The site on this NUDIX domain-containing protein from Actinomycetes poses a problem of mixed chemistry. Aliphatic and aromatic side chains, spread over strands, loops and helix, lie among acidic and basic ones, so a binder has to cover the nonpolar surface while accommodating the charges beside it. The structures and outcomes here all come from computer prediction, and real binding may differ.

The target sequence is: MMPEGERHVVVAAALVDHRGVLLCHRRPDRRWYPDVWDLPGGHVNPDETARAAVDRECREELGVRLLDATGVPVSTGDPLVELTLFTVRAWVGVPANSAPEEHDRIAWFTRADLDTARLASDRYRPLLAEAMEPTR

The starting binder, a nanobody of 117 residues, is: DVQLVESGGGVVQPGGSLRLSCVASGYSVSELLMGWYRQAPGKEREKVAHIFWDGRTLYADSAKGRFTISRDESKNTVYLQMNSLRPEDTAAYYCRAFTLHQLQLYWGQGTLVTVSS

Co-folded model of the target and the binder:
């Protein structure tokens, strides 16, 4: 097992309600990996927790304050990278594209919409489907 | 897609130096987790060095103090400077990249390093 300081920790958020899951579209004019749907998220800073990081990223990218967040670890295929996917079912504010330099729009995707969406990673499909299931 | 092309391998005497290069395409090296691995004949592939998105580096014990990983964003290239080479450093050296957005690993084809008298 690697020491904590020898890993990168990243977070992503799946905001879910009756409309589906909220995704952000990467701008078509970006130099690399443009024109795909991605989750809000980013790197965890050295002095913050994963929960604090996802709160910050959602505030910056969507303009919302999270009221809950349930994190699960996601296998990235690289032991140097720790990814936590947070499922969020309650927030304050109306999600908006608050990071126009990164994304040109946001949209809600139903489970069916995900089957044909151009996602940043195809690994997201089963993870989002699971996140969109009602809690037990 | 990410493509990785290594170069700089060759034959060198013990105590010598080599600099390996890995040119990336499809992504900026500043947005990739890049690293060097090696595989000697009859052995498993092993980690040598990594450079993270924020520039932090990580070395295997066998490489510390002798090898330095670095990157040059203007050439979209990651380097491995190898000094004080030993016969046990003889191996095929592979460049490896991980992309956060795709959650995907990519490998180069490798470059051969032979350390012998």
């Amino acid at each position: 097992m690697m020491p904590e300081g020898e890993r990168h920790v990243v977070v992503a958020a799946a905001l879910v309600d009756h409309r589906g899951v909220l995704l952000c579209h990467r701008r078509p004019d970006r130099r690399w990996y443009p024109d795909v749907w991605d989750l809000p998220g980013g790197h965890v800073n050295p002095d913050e927790t994963a929960r604090a990081a996802v709160d910050r990223e959602c505030r910056e990218e969507l303009g919302v304050r999270l009221l809950d967040a349930t994190g699960v670890p996601v296998s990235t295929g690289d032991p140097l990278v720790e990814l936590t996917l947070f499922t969020v079912r309650a927030w304050v504010g109306v999600p908006a594209n608050s990071a126009p330099e990164e994304h040109d729009r946001i949209a809600w995707f139903t489970r069916a919409d995900l089957d044909t969406a151009r996602l940043a990673s195809d690994r997201y499909r089963p993870l989002l489907a699971e996140a969109m299931e009602p809690t037990r | 897609d990410v493509q990785l092309v290594e170069s700089g391998g060759g034959v060198v005497q013990p105590g010598g130096s080599l600099r390996l290069s890995c040119v990336a395409s499809g992504y900026s090296v500043s947005e990739l987790l890049m690293g060097w691995y090696r595989q000697a004949p009859g052995k498993e592939r092993e980690k040598v060095a990594h450079i993270f998105w924020d520039g932090r580096t990580l070395y295997a014990d066998s490489a510390k103090g002798r090898f330095t990983i670095s990157r040059d964003e203007s050439k979209n290239t990651v380097y491995l400077q190898m000094n004080s080479l030993r016969p046990e450093d003889t191996a095929a050296y592979y460049c490896r990249a991980f992309t956060l957005h795709q959650l995907q690993l990519y490998w180069g084809q490798g470059t051969l390093v032979t350390v012998s008298s």

Numbering runs sequentially along each chain and follows no antibody scheme. At the start, CDR1 lies against the target's Trp32, Tyr33 and Leu80, and CDR2 meets its Gly5 to His8 stretch, His43, Leu80 and Val81. CDR3 spans from the target's Asp78, past Val10, to Arg26, Asp38 and the region of Ser121 to Tyr124. Each candidate is made from, and compared with, the best design so far, and every replacement is in the binder.

With Arg96Ser/Leu103Ile, the modelled interface deteriorates. Arg96 forms a salt bridge with the target's Asp78, which serine cannot do. Leu103 rests against the target's Leu83, Ser121, Arg123 and Tyr124, where isoleucine would bring its branch closer to the backbone. The candidate has no reliable placement on the target, and either replacement could be responsible.

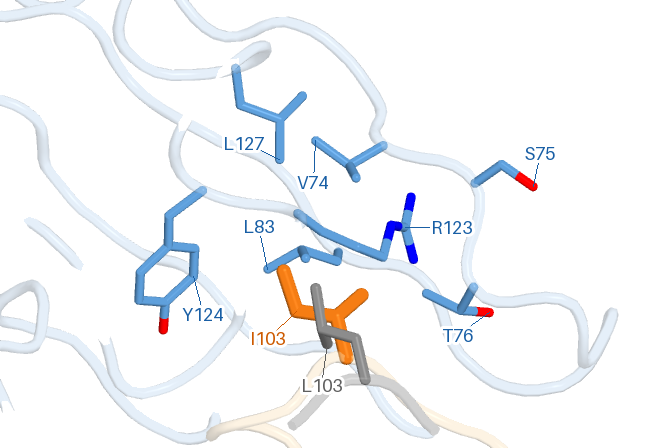
Leu103Ile near the target's Leu83, Arg123 and Tyr124, with the old side chain gray, the new one orange and target residues blue. The close-ups each come from a single predicted structure, whose polar contacts are dashed; the discussion ignores those that don't recur across predictions.

Leu58Glu/Leu103Phe decreases predicted affinity. Leu58 lies against the target's Glu6, so glutamate would put like charges together, while phenylalanine asks the Leu103 site to take a larger, rigid ring. Both are plausible liabilities, but the docking is too uncertain to show either.

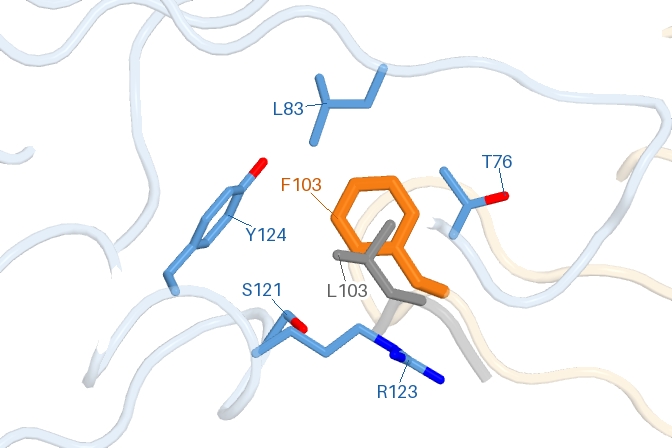
Leu103Phe with the target's Thr76, Leu83, Ser121, Arg123 and Tyr124.

Leu58Ile alone leaves the modelled interface about as good as before. Isoleucine keeps the contact with the target's Glu6, although the binder's Phe52 loses target Leu80, Trp53 loses target Val81, and Arg56 loses its hydrogen bond to target His8. The starting design is retained.

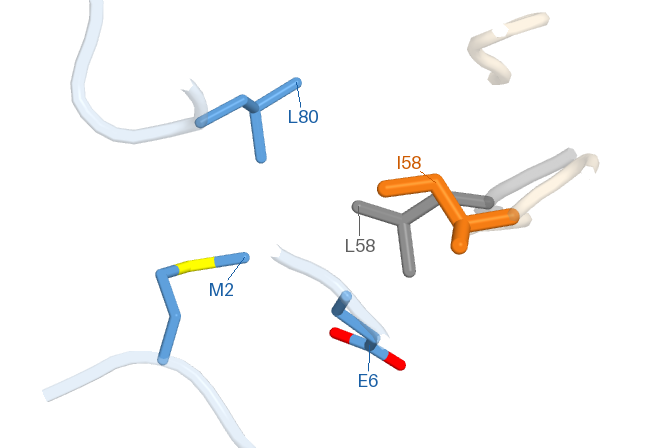
Leu58Ile beside the target's Met2, Glu6 and Leu80.

For Glu31Asp/Leu58Asp, predicted affinity decreases, and no dependable pose emerges. Shortening Glu31 may withdraw it from the target's Trp32, and Asp58 would again bring a carboxylate toward the target's Glu6. The two effects cannot be separated.

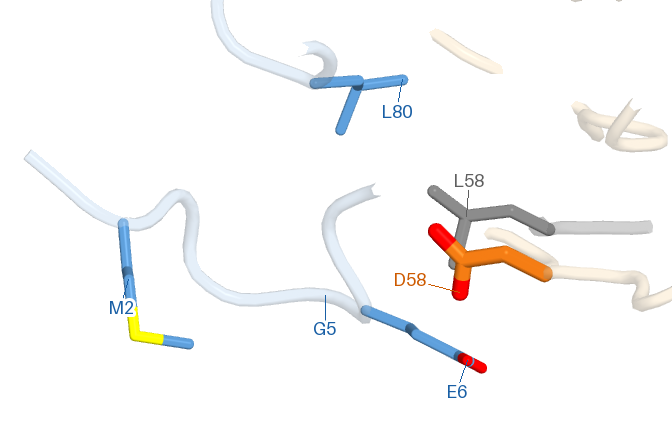
Leu58Asp among the target's Met2, Gly5, Glu6 and Leu80.

Glu31Arg/Leu58Phe makes the modelled interface deteriorate. The charge beside the target's Trp32 is reversed, in the neighbourhood of its Arg26 and Arg30, and a ring replaces the leucine against its Glu6. Repulsion or crowding could be at work, though the binder's position is too poorly defined to tell.

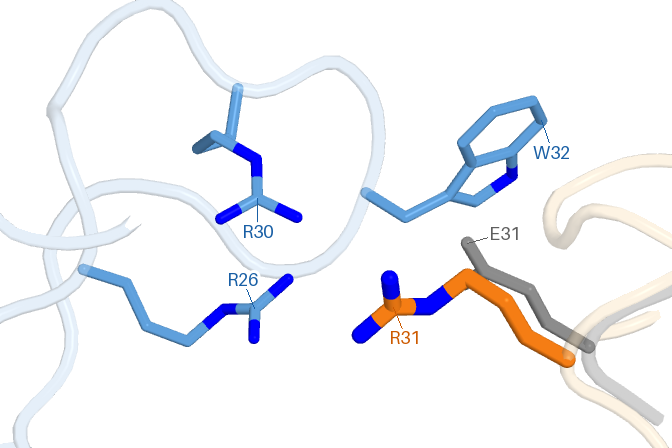
Glu31Arg with the target's Arg26, Arg30 and Trp32.

With Leu100Ile/Leu105Ile, predicted affinity increases. Ile100 sits on the target's Val10 as leucine did, while position 105 trades its contact with the target's Asp78 for a glancing one with Gly77. The contacts offer no clear explanation, though β-branched residues might restrain CDR3 helpfully. Both replacements are carried forward, with neither singled out.

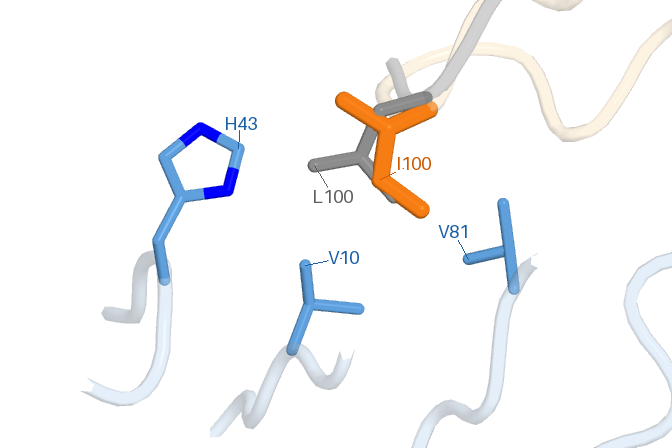
Leu100Ile near the target's Val10, His43 and Val81.

Leu33Arg sharply decreases predicted affinity, leaving no convincing binding pose. The binder's Leu33 lies against the target's Leu80, a simple hydrophobic pairing. A long, charged side chain is probably hard to bury there, even with the target's Asp78 nearby.

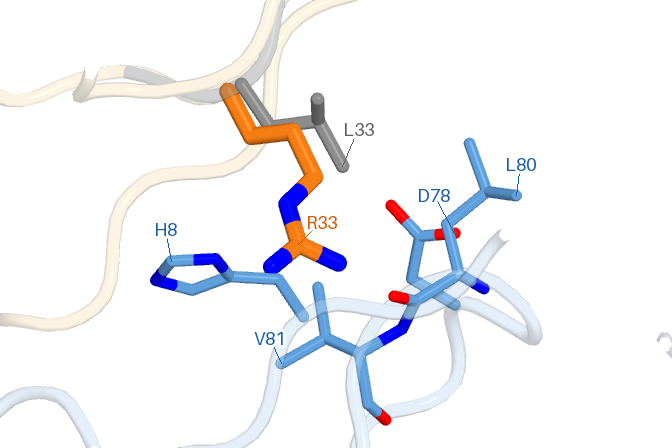
Leu33Arg laid onto the earlier design's pose, with the target's His8, Asp78, Leu80 and Val81.

The modelled interface improves greatly with Thr99Asn. Neither residue makes a lasting contact with the target, so the effect is presumably indirect, perhaps through the conformation of CDR3. The binder's Tyr27 gains the target's Pro34, and Glu31 gains its Tyr33. Meanwhile, His101 and Gln102 lose that tyrosine, and Arg56 loses a hydrogen bond to the backbone of target Arg7. These shifts do not obviously explain the size of the gain. Asn99 joins the best design so far.

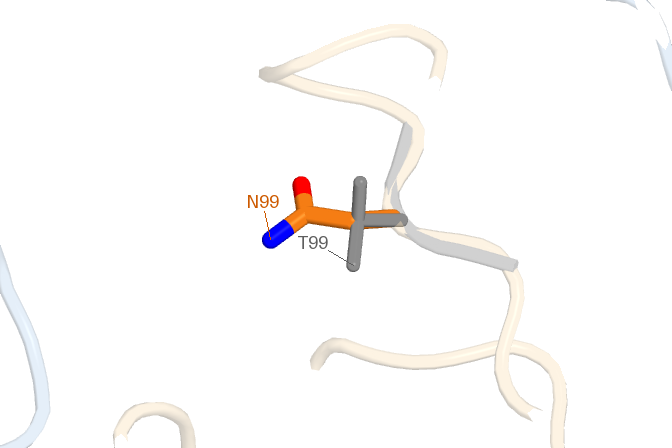
Thr99Asn, with no target residue close enough to be drawn.

Arg56Ile brings a large decrease in predicted affinity. In this background, Arg56 donates a hydrogen bond to the backbone of the target's Gly5. Isoleucine has neither the reach nor the polar tip for that, which may be why the complex is no longer modelled with confidence.

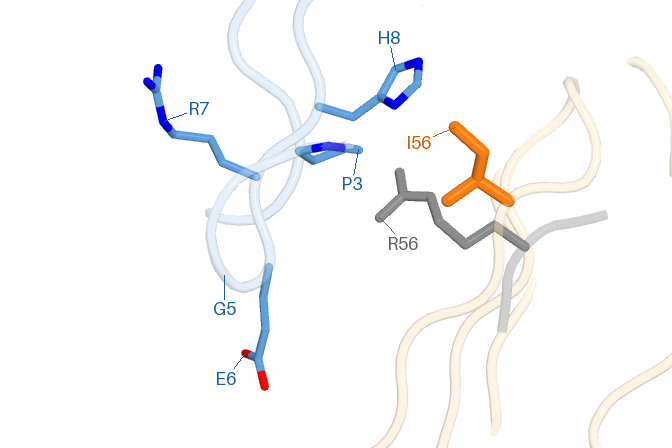
Arg56Ile alongside the target's Gly5, Glu6, Arg7 and His8.

Under Phe98Leu, the modelled interface deteriorates. Leucine still reaches the target's Thr76, Asp78 and Val81, and the binder's Leu58, Ile100 and Ile105 pick up target Leu80, Thr76 and Gly77, respectively. Arg56, however, loses its bond to target Gly5. The broad aromatic ring probably fills this spot better, even though both side chains touch the same partners.

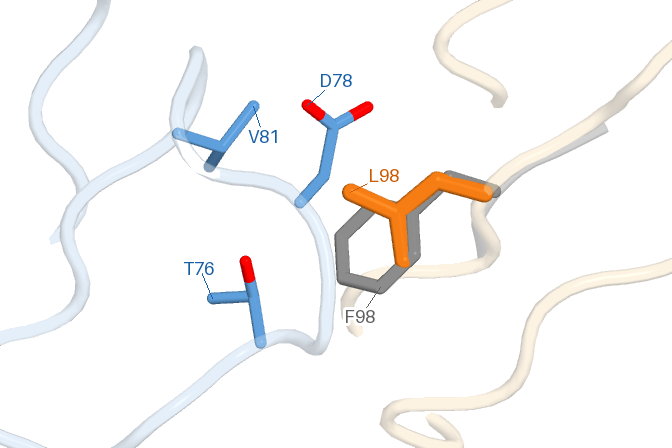
Phe98Leu against the target's Thr76, Asp78 and Val81.

Predicted affinity decreases steeply with Leu33Ile/His101Thr. Ile33 leaves the target's Leu80 and only grazes its Asp78 and Val81. His101 hydrogen bonds to the target's Arg26 and Asp38, whereas the shorter threonine merely rests against target Arg26 and Tyr33. The binder's Trp53 also loses target Val81, and CDR1 contacts shift. Lost packing and lost hydrogen bonds could each contribute.

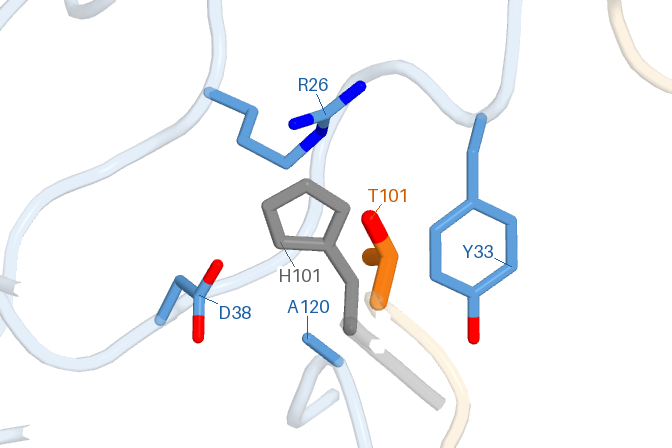
His101Thr with the target's Arg26, Tyr33, Asp38 and Ala120.

Leu58Ile/Arg96Lys improves the modelled interface. Position 58 keeps the target's Glu6 and exchanges its Met2 for Leu80, while lysine preserves the salt bridge to target Asp78. The binder's Tyr27 and Glu31 give up their recently gained contacts with target Pro34 and Tyr33. Leu58Ile was neutral earlier, which might point to the lysine, but the background has changed and the credit remains uncertain. Both are carried forward.

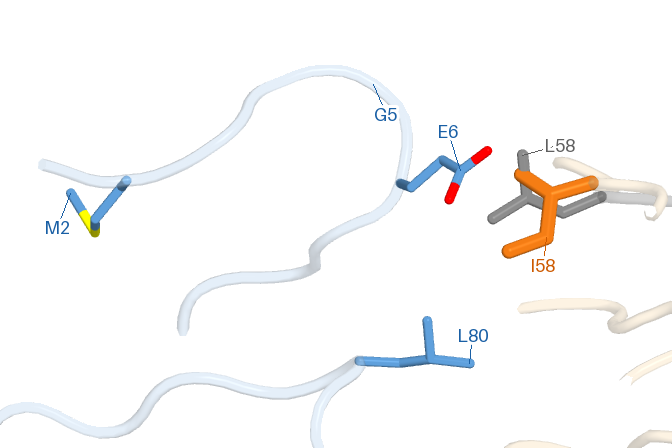
Leu58Ile near the target's Met2, Gly5, Glu6 and Leu80.

With Arg56Glu/Ile105Pro, the modelled interface deteriorates severely. Glutamate keeps the hydrogen bond that Arg56 now makes to the target's His8, but places a negative charge close to its Glu6. Proline gives up the contact Ile105 now has with target Asp78 and may distort the end of CDR3. A new contact between the binder's Trp53 and target Val10 does not compensate.

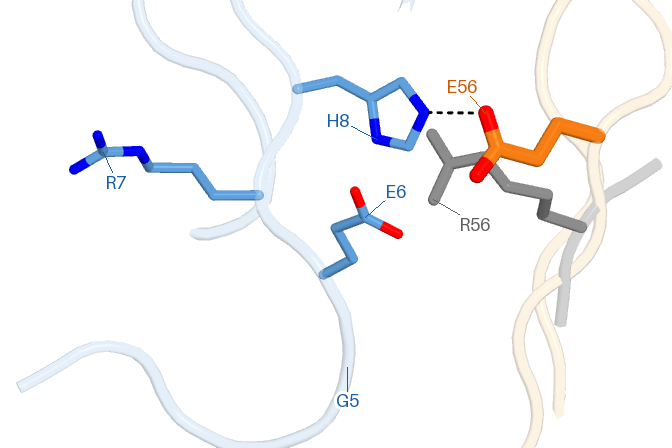
Arg56Glu next to the target's Gly5, Glu6, Arg7 and His8.

Ile100Glu greatly decreases predicted affinity, and the binder finds no trustworthy placement. Leucine and isoleucine both cover the target's Val10 from this position. A carboxylate would have to shed water against that nonpolar side chain, a likely reason for the loss.

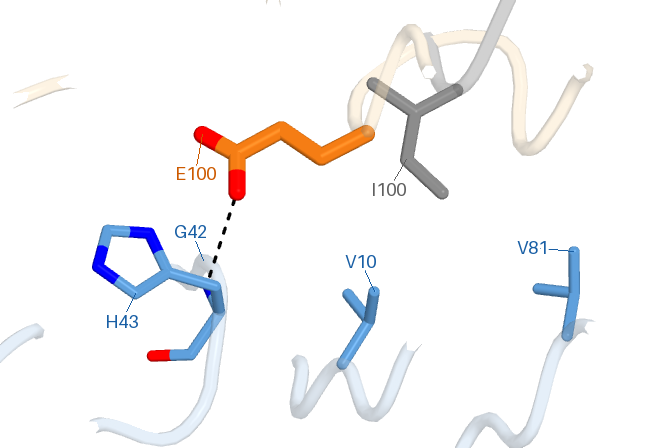
Ile100Glu with the target's Val10, Gly42, His43 and Val81.

The modelled interface deteriorates with Gly26Lys/Leu33Ala. Like the glycine, Lys26 only brushes the target's Trp32, and it adds a light touch on target Tyr33. Ala33 loses target Leu80 and meets His8 instead. The binder's Phe52 gains target Glu6 and Arg7, but Trp53, Arg56 and Leu103 lose target Val81, His8 and Thr76, respectively. This suggests the binder settles differently around the smaller side chain, although the lysine may play a part.

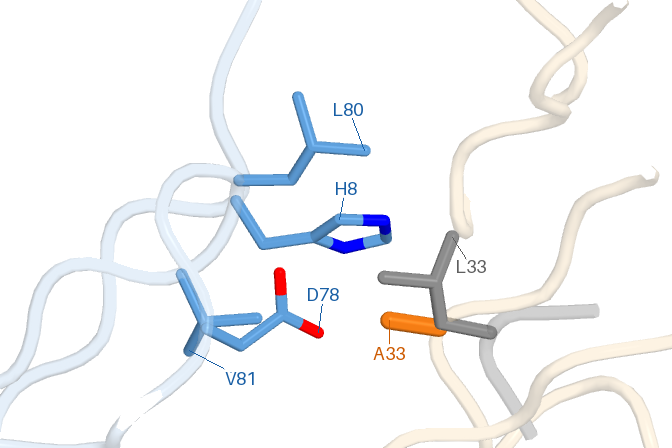
Leu33Ala among the target's His8, Asp78, Leu80 and Val81.

Phe98Arg/Leu103Ile produces a large decrease in predicted affinity, with no reliable pose. Arginine might in principle pair with the target's Asp78, but it removes the ring that also covers target Thr76 and Val81. Isoleucine simultaneously reshapes the side chain facing target Leu83 and Tyr124, so the cause cannot be assigned.

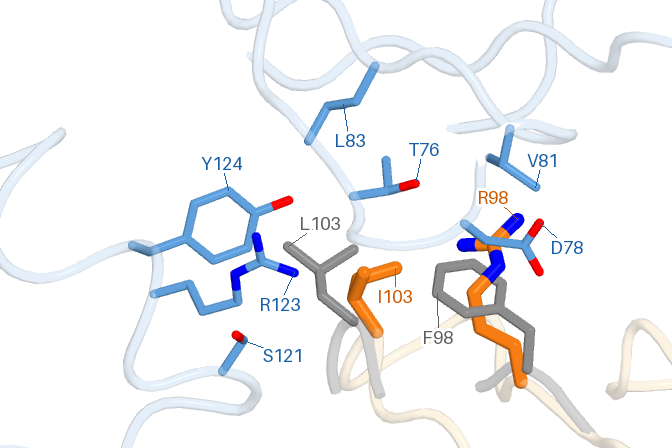
Phe98Arg/Leu103Ile laid onto the earlier design's pose, with the target's Thr76, Asp78, Val81, Leu83 and Tyr124.

For Phe98Asp/Leu103Gly, the modelled interface deteriorates drastically and the docking is again unresolved. Aspartate would set a negative charge beside the target's Asp78, and glycine removes the side chain that meets its Thr76, Leu83, Ser121, Arg123 and Tyr124. Much of CDR3's hydrophobic surface goes at once, which probably accounts for the result.

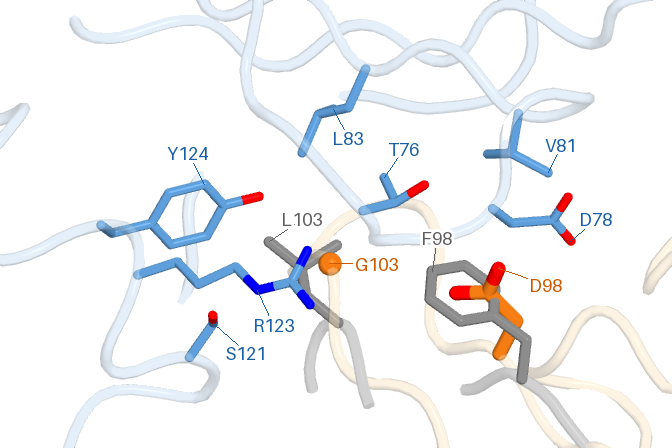
Phe98Asp/Leu103Gly with the target's Thr76, Asp78, Val81, Leu83 and Tyr124.

Leu33Arg, now made in the background carrying Ile58, Lys96 and Asn99, again decreases predicted affinity sharply. The leucine contact with the target's Leu80 gives way to no credible pose, reinforcing the inference that this spot is ill suited to a long, charged side chain.

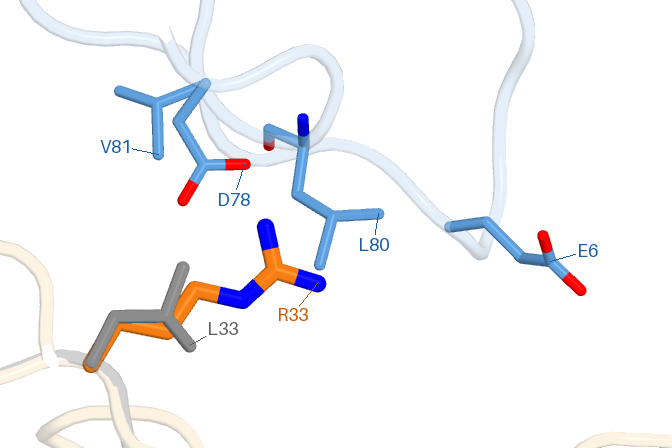
Leu33Arg laid onto the earlier design's pose, with the target's Glu6, Asp78, Leu80 and Val81.

The best design overall is Leu58Ile/Arg96Lys/Thr99Asn/Leu100Ile/Leu105Ile. Its interface is confidently modelled, and its predicted affinity is far higher than that of the start.

Its sequence is: DVQLVESGGGVVQPGGSLRLSCVASGYSVSELLMGWYRQAPGKEREKVAHIFWDGRTIYADSAKGRFTISRDESKNTVYLQMNSLRPEDTAAYYCKAFNIHQLQIYWGQGTLVTVSS

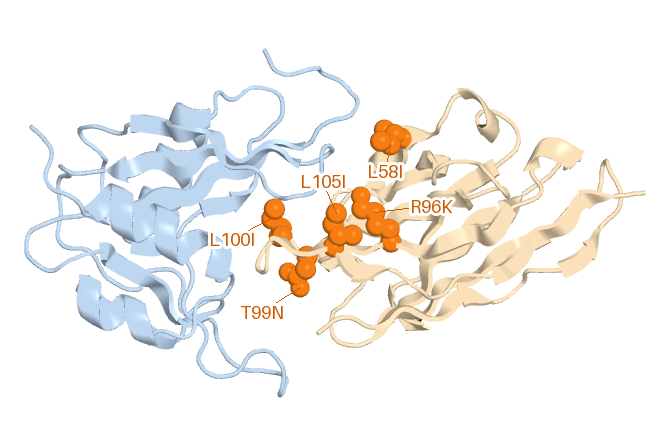
The final complex, with the target pale blue, the binder pale orange and the side chains that differ from the start as orange spheres.

The predictions favor a binder that covers this target's nonpolar patches with closely matched side chains. That means leucine at 33 against the target's Leu80, phenylalanine at 98 over its Thr76 and Val81, and an aliphatic residue at 100 on its Val10. Leucine at 103, beside target Leu83 and Tyr124, also appears preferred, though it was only replaced in combination. The binder's Tyr27, His50, Phe52 and Trp53 add aromatic packing whose importance is untested.

Around these, the predictions favor arginine at 56 for the target's Gly5 to His8 stretch, a positive charge at 96 for its Asp78 and, on evidence from one paired replacement, histidine at 101 for its Arg26 and Asp38. Asparagine at 99 gives the largest computed gain without steadily touching the target, while the isoleucines at 58, 100 and 105 and the lysine at 96 are supported as parts of pairs. The things to avoid, as modelled, are charges at 33 or 100, a smaller side chain at 98 and the loss of Arg56, and probably also acidic residues facing the target's Glu6 or Asp78.